# A nanobody against a Chitinophaga secreted protein, mutant by mutant

The target was a secreted protein (Por secretion system target) from Chitinophaga.

Target sequence: MDQWSFILVASQLAGIFSVGEKAYTIRQDGAYANRFEISVAGDKVRGPVILTVLNDQHIPVRIIPFEPSSFASAQKVQLTGLPSGKYIFNFSLTGKAGEKAFEIRQE

Starting nanobody, numbered sequentially along the chain: QVQLVESGGGSVQAGGSLRLSCAASGVDSSRSMLGWFRQAPGKQREFVAAIILSSGRTYYADSVKGRFTITRDNAKNTMYLQMDSLKPEDTAVYYCNAQPRDYSGLLEDYWGQGTQVTVSS

Every structure and binding outcome here was predicted by computer, and none was measured in an experiment.

## The CDR loops and the target's P65 and K76–Q78

The first mutant was I52R/L106F. In the starting nanobody, our initial reference, I52 in CDR2 rested against the target's P65, and L106 in CDR3 lay along the target strand formed by K76, V77 and Q78. Predicted affinity fell sharply. The mutant could not be placed reliably on the target, so there were no new contacts to inspect, and the pair alone could not tell us which substitution was responsible.

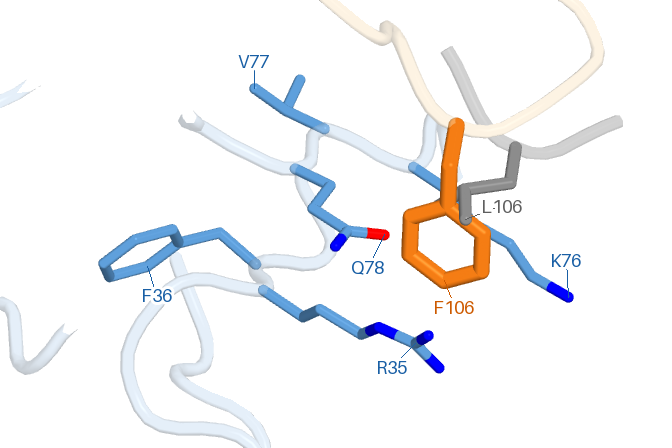
L106F beside target R35, F36 and K76–Q78, with the old side chain gray, the new one orange and the target's residues blue. Throughout, dashed lines are the polar contacts of just the one model drawn; the text counts only contacts that most of the models share.

Next came M33A/I52R, again made from the start. The binder's M33, in CDR1, shared the target's P65 with I52. Predicted affinity rose, and this mutant became the reference. Both new residues still touched P65, R52 added a hydrogen bond to the backbone of target F66, and the binder's R57 reached target P48. Arginine can donate hydrogen bonds where an isoleucine side chain cannot, and the small alanine may have made room for it, though their contributions were not separated. With I52R present in both mutants so far, suspicion for the earlier loss fell on L106F, or on arginine combined with M33.

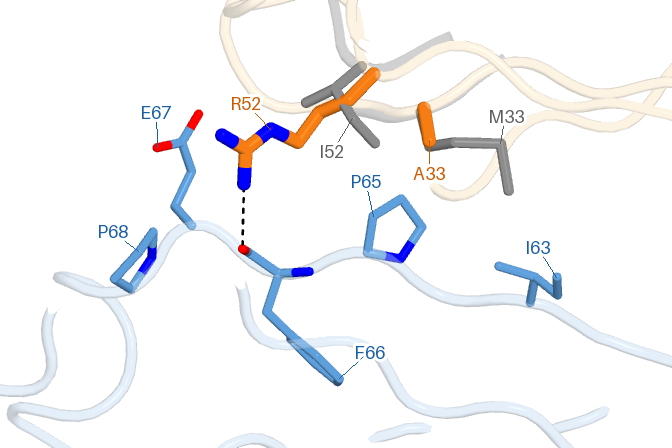
M33A/I52R with target I63 and P65–P68.

Now consider D102G, which removed a CDR3 aspartate that had no lasting contact with the target. The predicted effect was strongly negative. No dependable bound arrangement emerged, and direct contacts did not explain the loss. Perhaps the aspartate helped shape the loop, or glycine gave the backbone too much freedom.

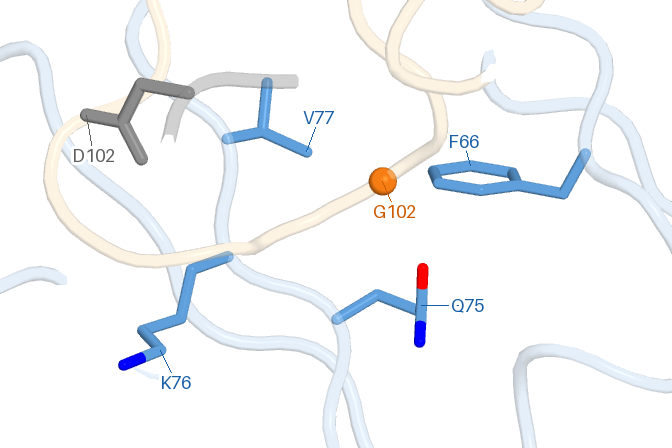
D102G laid onto the reference's pose, with target F66 and Q75–V77.

L106G took away the leucine that, in this reference, lay against target R35 as well as K76, V77 and Q78. This mutant was expected to be a much weaker binder. Its position on the target was uncertain, but glycine has no side chain to cover that surface, so lost packing and a looser loop were both plausible causes.

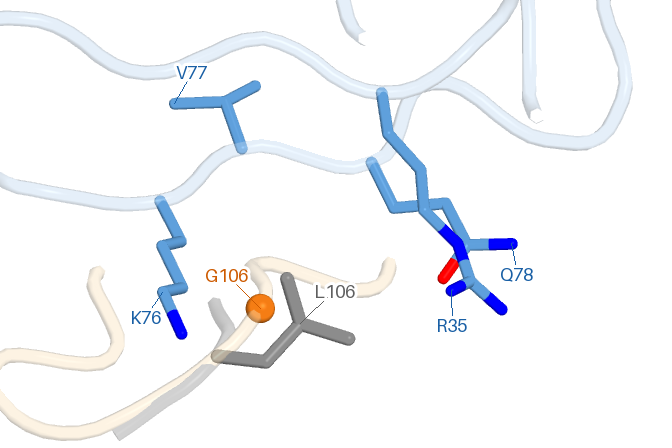
L106G with target R35 and K76–Q78.

Over in CDR2, R52Y replaced the arginine that touched target P65 and hydrogen-bonded to the F66 backbone. Predicted affinity was far lower, and the modelling gave no trustworthy complex. Tyrosine can also donate a hydrogen bond, but its rigid ring probably could not follow the path of a long, flexible arginine.

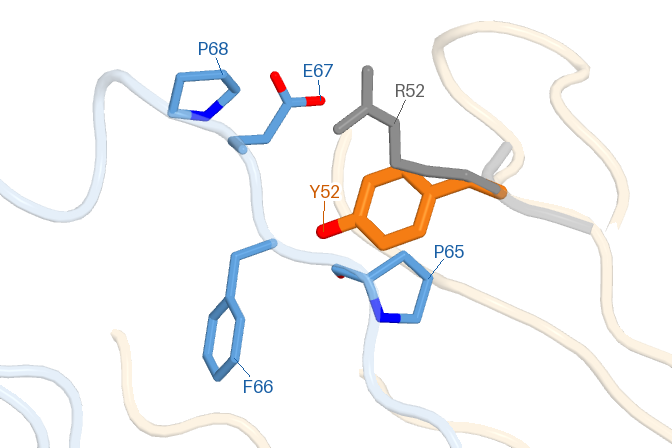
R52Y superimposed on the reference's pose, with target P65–P68.

P100N/L106M changed two CDR3 residues. P100 had no regular partner on the target, while L106 covered target R35 and K76–Q78. The predicted effect was positive, and the reference now carried M33A/I52R/P100N/L106M. M106 touched the same residues as the leucine, N100 made no steady contact, and the binder's R57 left target P48. The contacts offered no clear reason for the gain. Unbranched methionine may have fitted the strand more closely, or removing proline may have relaxed the loop.

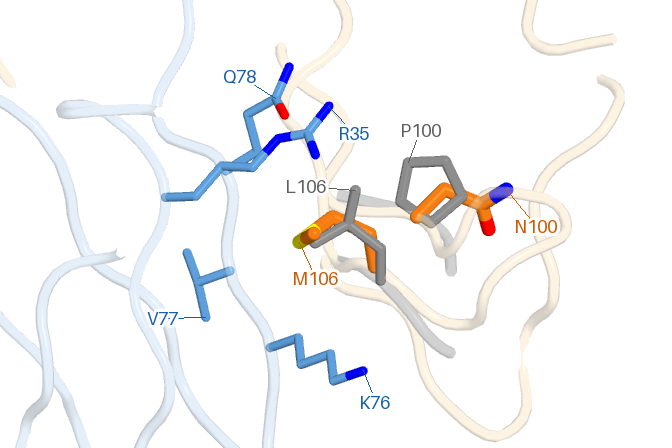
P100N/L106M with target R35 and K76–Q78.

Next door, G105L put a bulky side chain on a CDR3 glycine that only grazed target K76. Predicted affinity fell steeply. The leucine also just brushed K76, so the contacts left this result unexplained. Glycine can adopt backbone angles that leucine finds costly, and the loop may have needed them here.

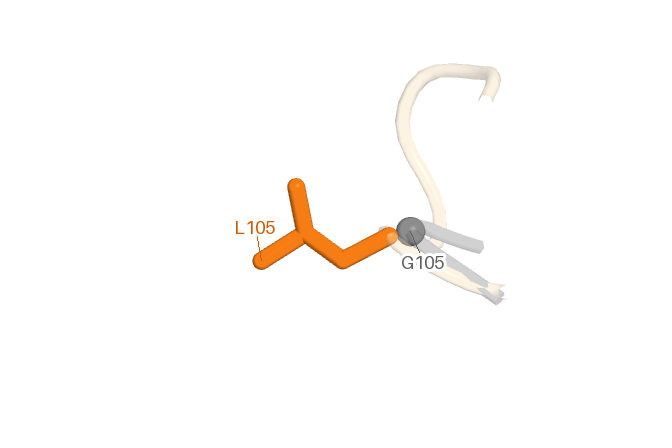
G105L, with no target residue near enough to be drawn.

## The target's R62–E67 stretch and its neighbors

R52N/D109I changed two charged binder residues. In the current reference, R52 lay against target P65, F66 and E67, with a hydrogen bond to the F66 backbone and a salt bridge to E67. D109, in CDR3, formed a salt bridge with target R62. The mutant was expected to be a far weaker binder, and it found no convincing place on the target. Neither asparagine nor isoleucine carries a charge, so the loss of ion pairing was a likely cause, although we cannot divide it between the two sites.

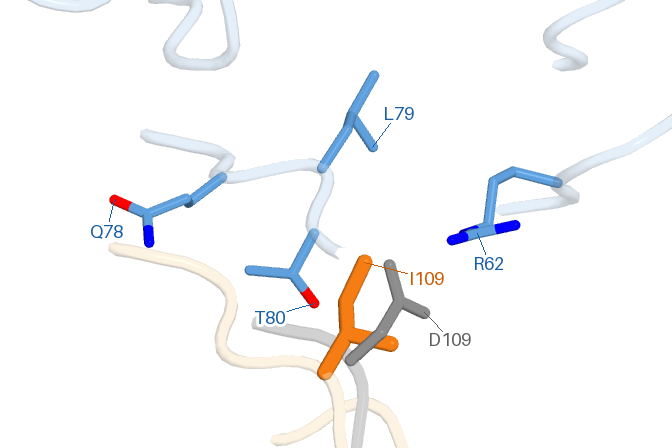
D109I laid onto the reference's pose, with target R62 and Q78–T80.

R52Y/L107I combined tyrosine at that same CDR2 site with a change of branching in CDR3. L107 had touched target V77 and paired its backbone with those of K76 and Q78, as neighboring strands do. Predicted affinity was much lower. Y52 touched P65 and E67 without the hydrogen bond or salt bridge, and I107 kept only the backbone bond to Q78. The binder's A33 also lost target P65, and M106 lost V77. Isoleucine branches close to the backbone and may have disturbed the pairing, but R52Y could have accounted for the fall by itself.

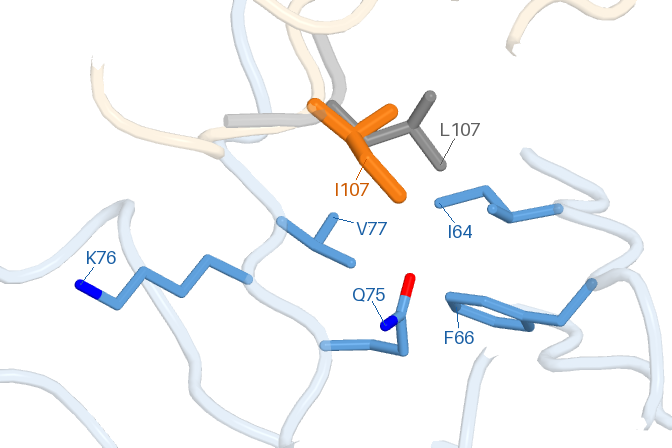
L107I with target I64, F66 and Q75–V77.

Then came R31Y/Q99M. R31, in CDR1, had no persistent target contact, whereas Q99, in CDR3, hydrogen-bonded to the backbone of target I63 and leaned on I64. Predicted affinity was lower, though by less than in the preceding mutants. Y31 only skimmed target S70, and M99 kept I64 but lost the hydrogen bond. Meanwhile, the binder's R52 switched its hydrogen bond from the F66 backbone to that of P65, and R57 regained target P48. Methionine lacks glutamine's amide, which suggested one cost, but neither substitution was tried alone.

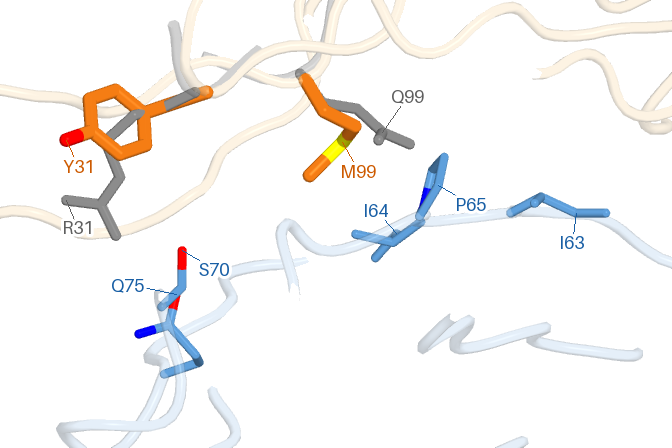
R31Y/Q99M with target I63–P65, S70 and Q75.

S54Y/Y59I lay entirely within CDR2, where S54 hydrogen-bonded to target E67 and Y59 sat against target I50 and P65. The predicted effect was large and negative. Y54 made no stable contact, while I59 still reached I50 and P65. The binder's framework loosened too: Q44 lost its hydrogen bond to target Y87, and E46 and F47 stopped packing against target I59 and P60, respectively. Replacing a small polar residue with a large one, or trimming an aromatic ring, may have altered how the whole nanobody sat.

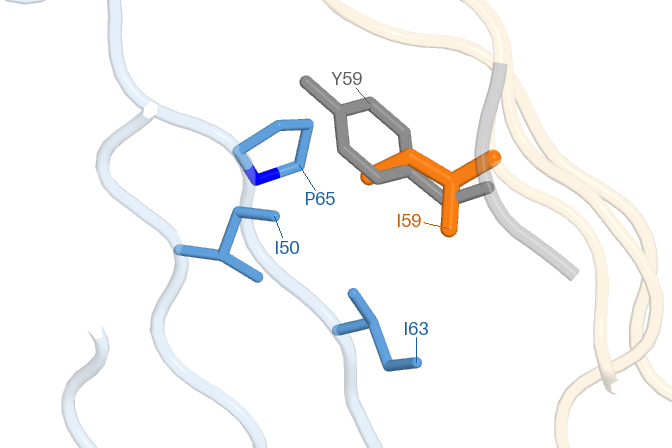
Y59I with target I50, I63 and P65.

## The target's Q75–Q78 strand and P65–E67 patch

M106E brought a negative charge to the place where the binder's methionine covered target R35 and K76–Q78. Predicted affinity fell a long way, and no reliable complex was obtained. You might have expected R35 and K76 to welcome a glutamate. But arginine and lysine have long hydrocarbon stems, and this site seemed to favor nonpolar packing, with too little reward for stripping water from a carboxylate.

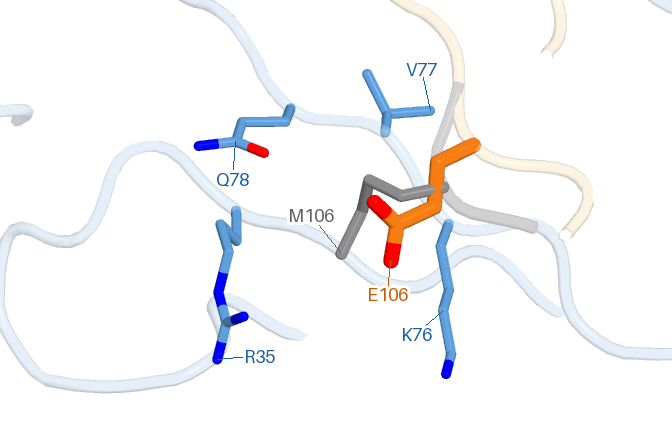
M106E with target R35 and K76–Q78.

R52Y then appeared alone again, this time in the reference whose arginine both bonded to the target's F66 backbone and paired with E67. It was expected to be a much weaker binder. Here the complex could be inspected, and tyrosine retained only the contact with P65. That supported the idea that arginine's polar interactions mattered, and showed that no change at 107 was needed for a large predicted loss.

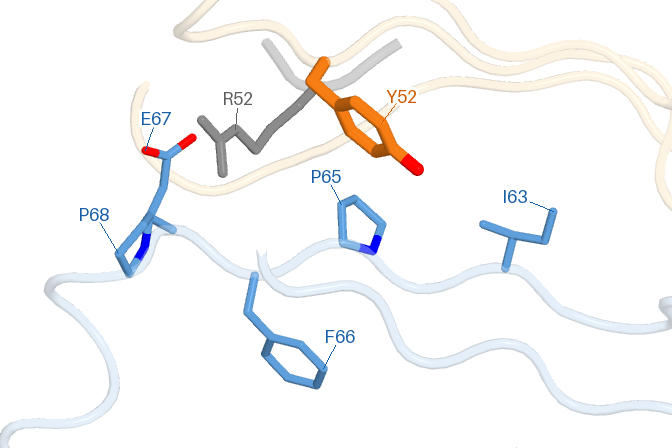
R52Y with target I63 and P65–P68.

R52F/M106W placed aromatic rings at both sites, replacing the arginine on target P65–E67 and the methionine on target R35 and K76–Q78. Predicted affinity was far lower. Each ring touched the same residues as its predecessor, but F52 offered neither hydrogen bond nor salt bridge. The nanobody also shifted, with Y59 losing target P65 and L107 losing target V77. Missing polar interactions, tryptophan's bulk, or both could have been responsible.

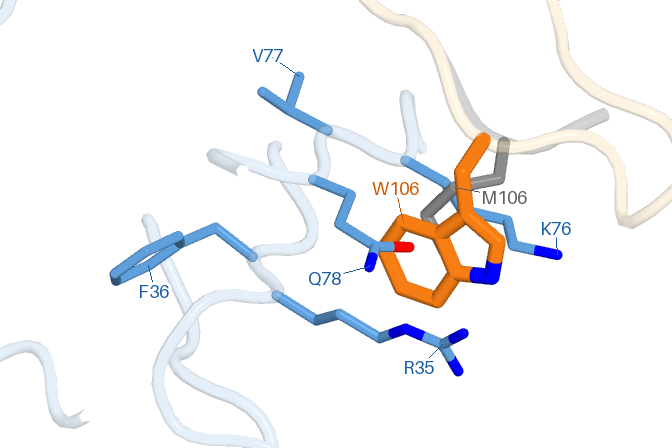
M106W with target R35, F36 and K76–Q78.

R52G/M106G went the opposite way in size, removing the side chains that met those same two target patches. The predicted effect was strongly negative. The binding geometry remained unresolved, but the result fitted the earlier L106G mutant and the other replacements of R52: both sites probably needed a suitable side chain.

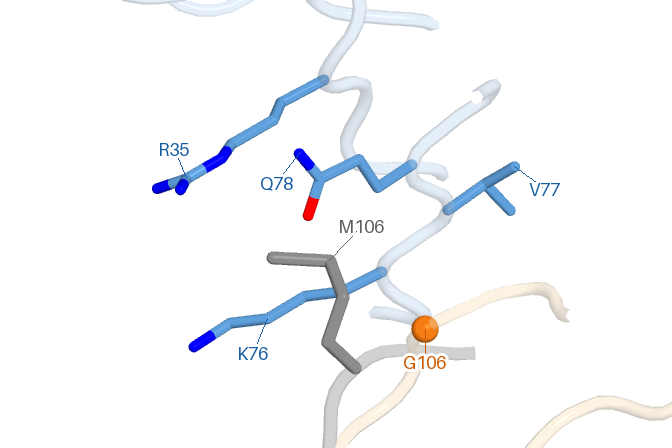
M106G with target R35 and K76–Q78.

R101Y exchanged a CDR3 arginine that hydrogen-bonded to target Q75. Predicted affinity was higher, and the mutant became the reference. Y101 kept a hydrogen bond to Q75 and also packed against it. Elsewhere in the binder, L107 gained contact with target I64 and E108 hydrogen-bonded to target Q78, while R52 lost its packing with P65. Tyrosine's hydroxyl probably preserved the polar role while its ring added surface, perhaps settling CDR3 more closely along the strand.

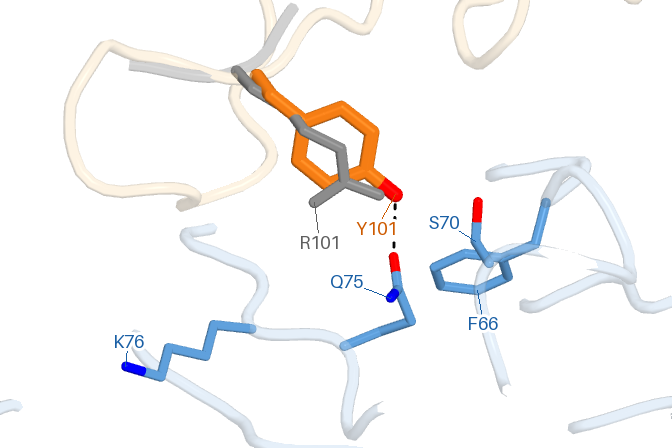
R101Y with target F66, S70, Q75 and K76.

## The whole interface

That brings us to the best design, M33A/I52R/P100N/R101Y/L106M. It was expected to be a far stronger binder than the start, and its interface was modelled with confidence.

Final sequence: QVQLVESGGGSVQAGGSLRLSCAASGVDSSRSALGWFRQAPGKQREFVAAIRLSSGRTYYADSVKGRFTITRDNAKNTMYLQMDSLKPEDTAVYYCNAQNYDYSGMLEDYWGQGTQVTVSS

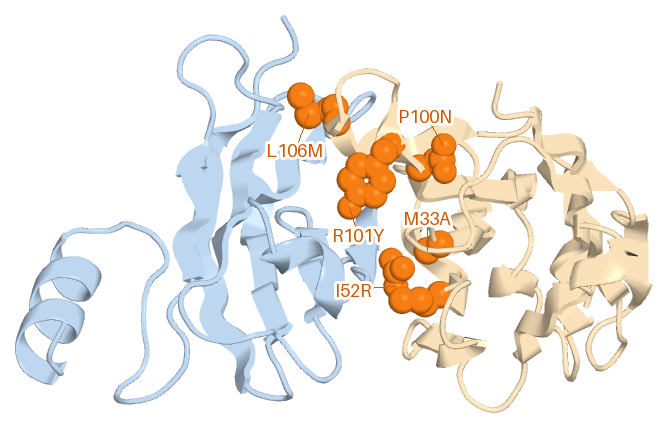
The whole final complex, with the target pale blue, the binder pale orange and the side chains that differ from the start as orange spheres.

So what did this target want? Along its Q75–Q78 strand, the predictions favored a CDR3 with tyrosine at 101, a flexible, medium-sized nonpolar residue such as methionine or leucine at 106, and backbone pairing through L107. At target P65–E67, they favored binder R52 for its reach, hydrogen bonding and charge, alongside a small polar S54 and an aromatic Y59. Binder A33 and N100 each arrived with a partner substitution, so their own value remained uncertain.

The favored designs also kept binder Q99 against the target's I63 backbone and an acidic D109 opposite target R62. Framework residues F37, Q44, E46, F47 and W111 met the target mainly around I59–I63, although none was varied.

The predictions argued against glycine or glutamate at binder position 106, tyrosine in place of R52 and, less directly, large rings at 106 or the other replacements tried for R52. They also disfavored D102G and G105L, so even CDR3 residues with little or no target contact appeared worth preserving.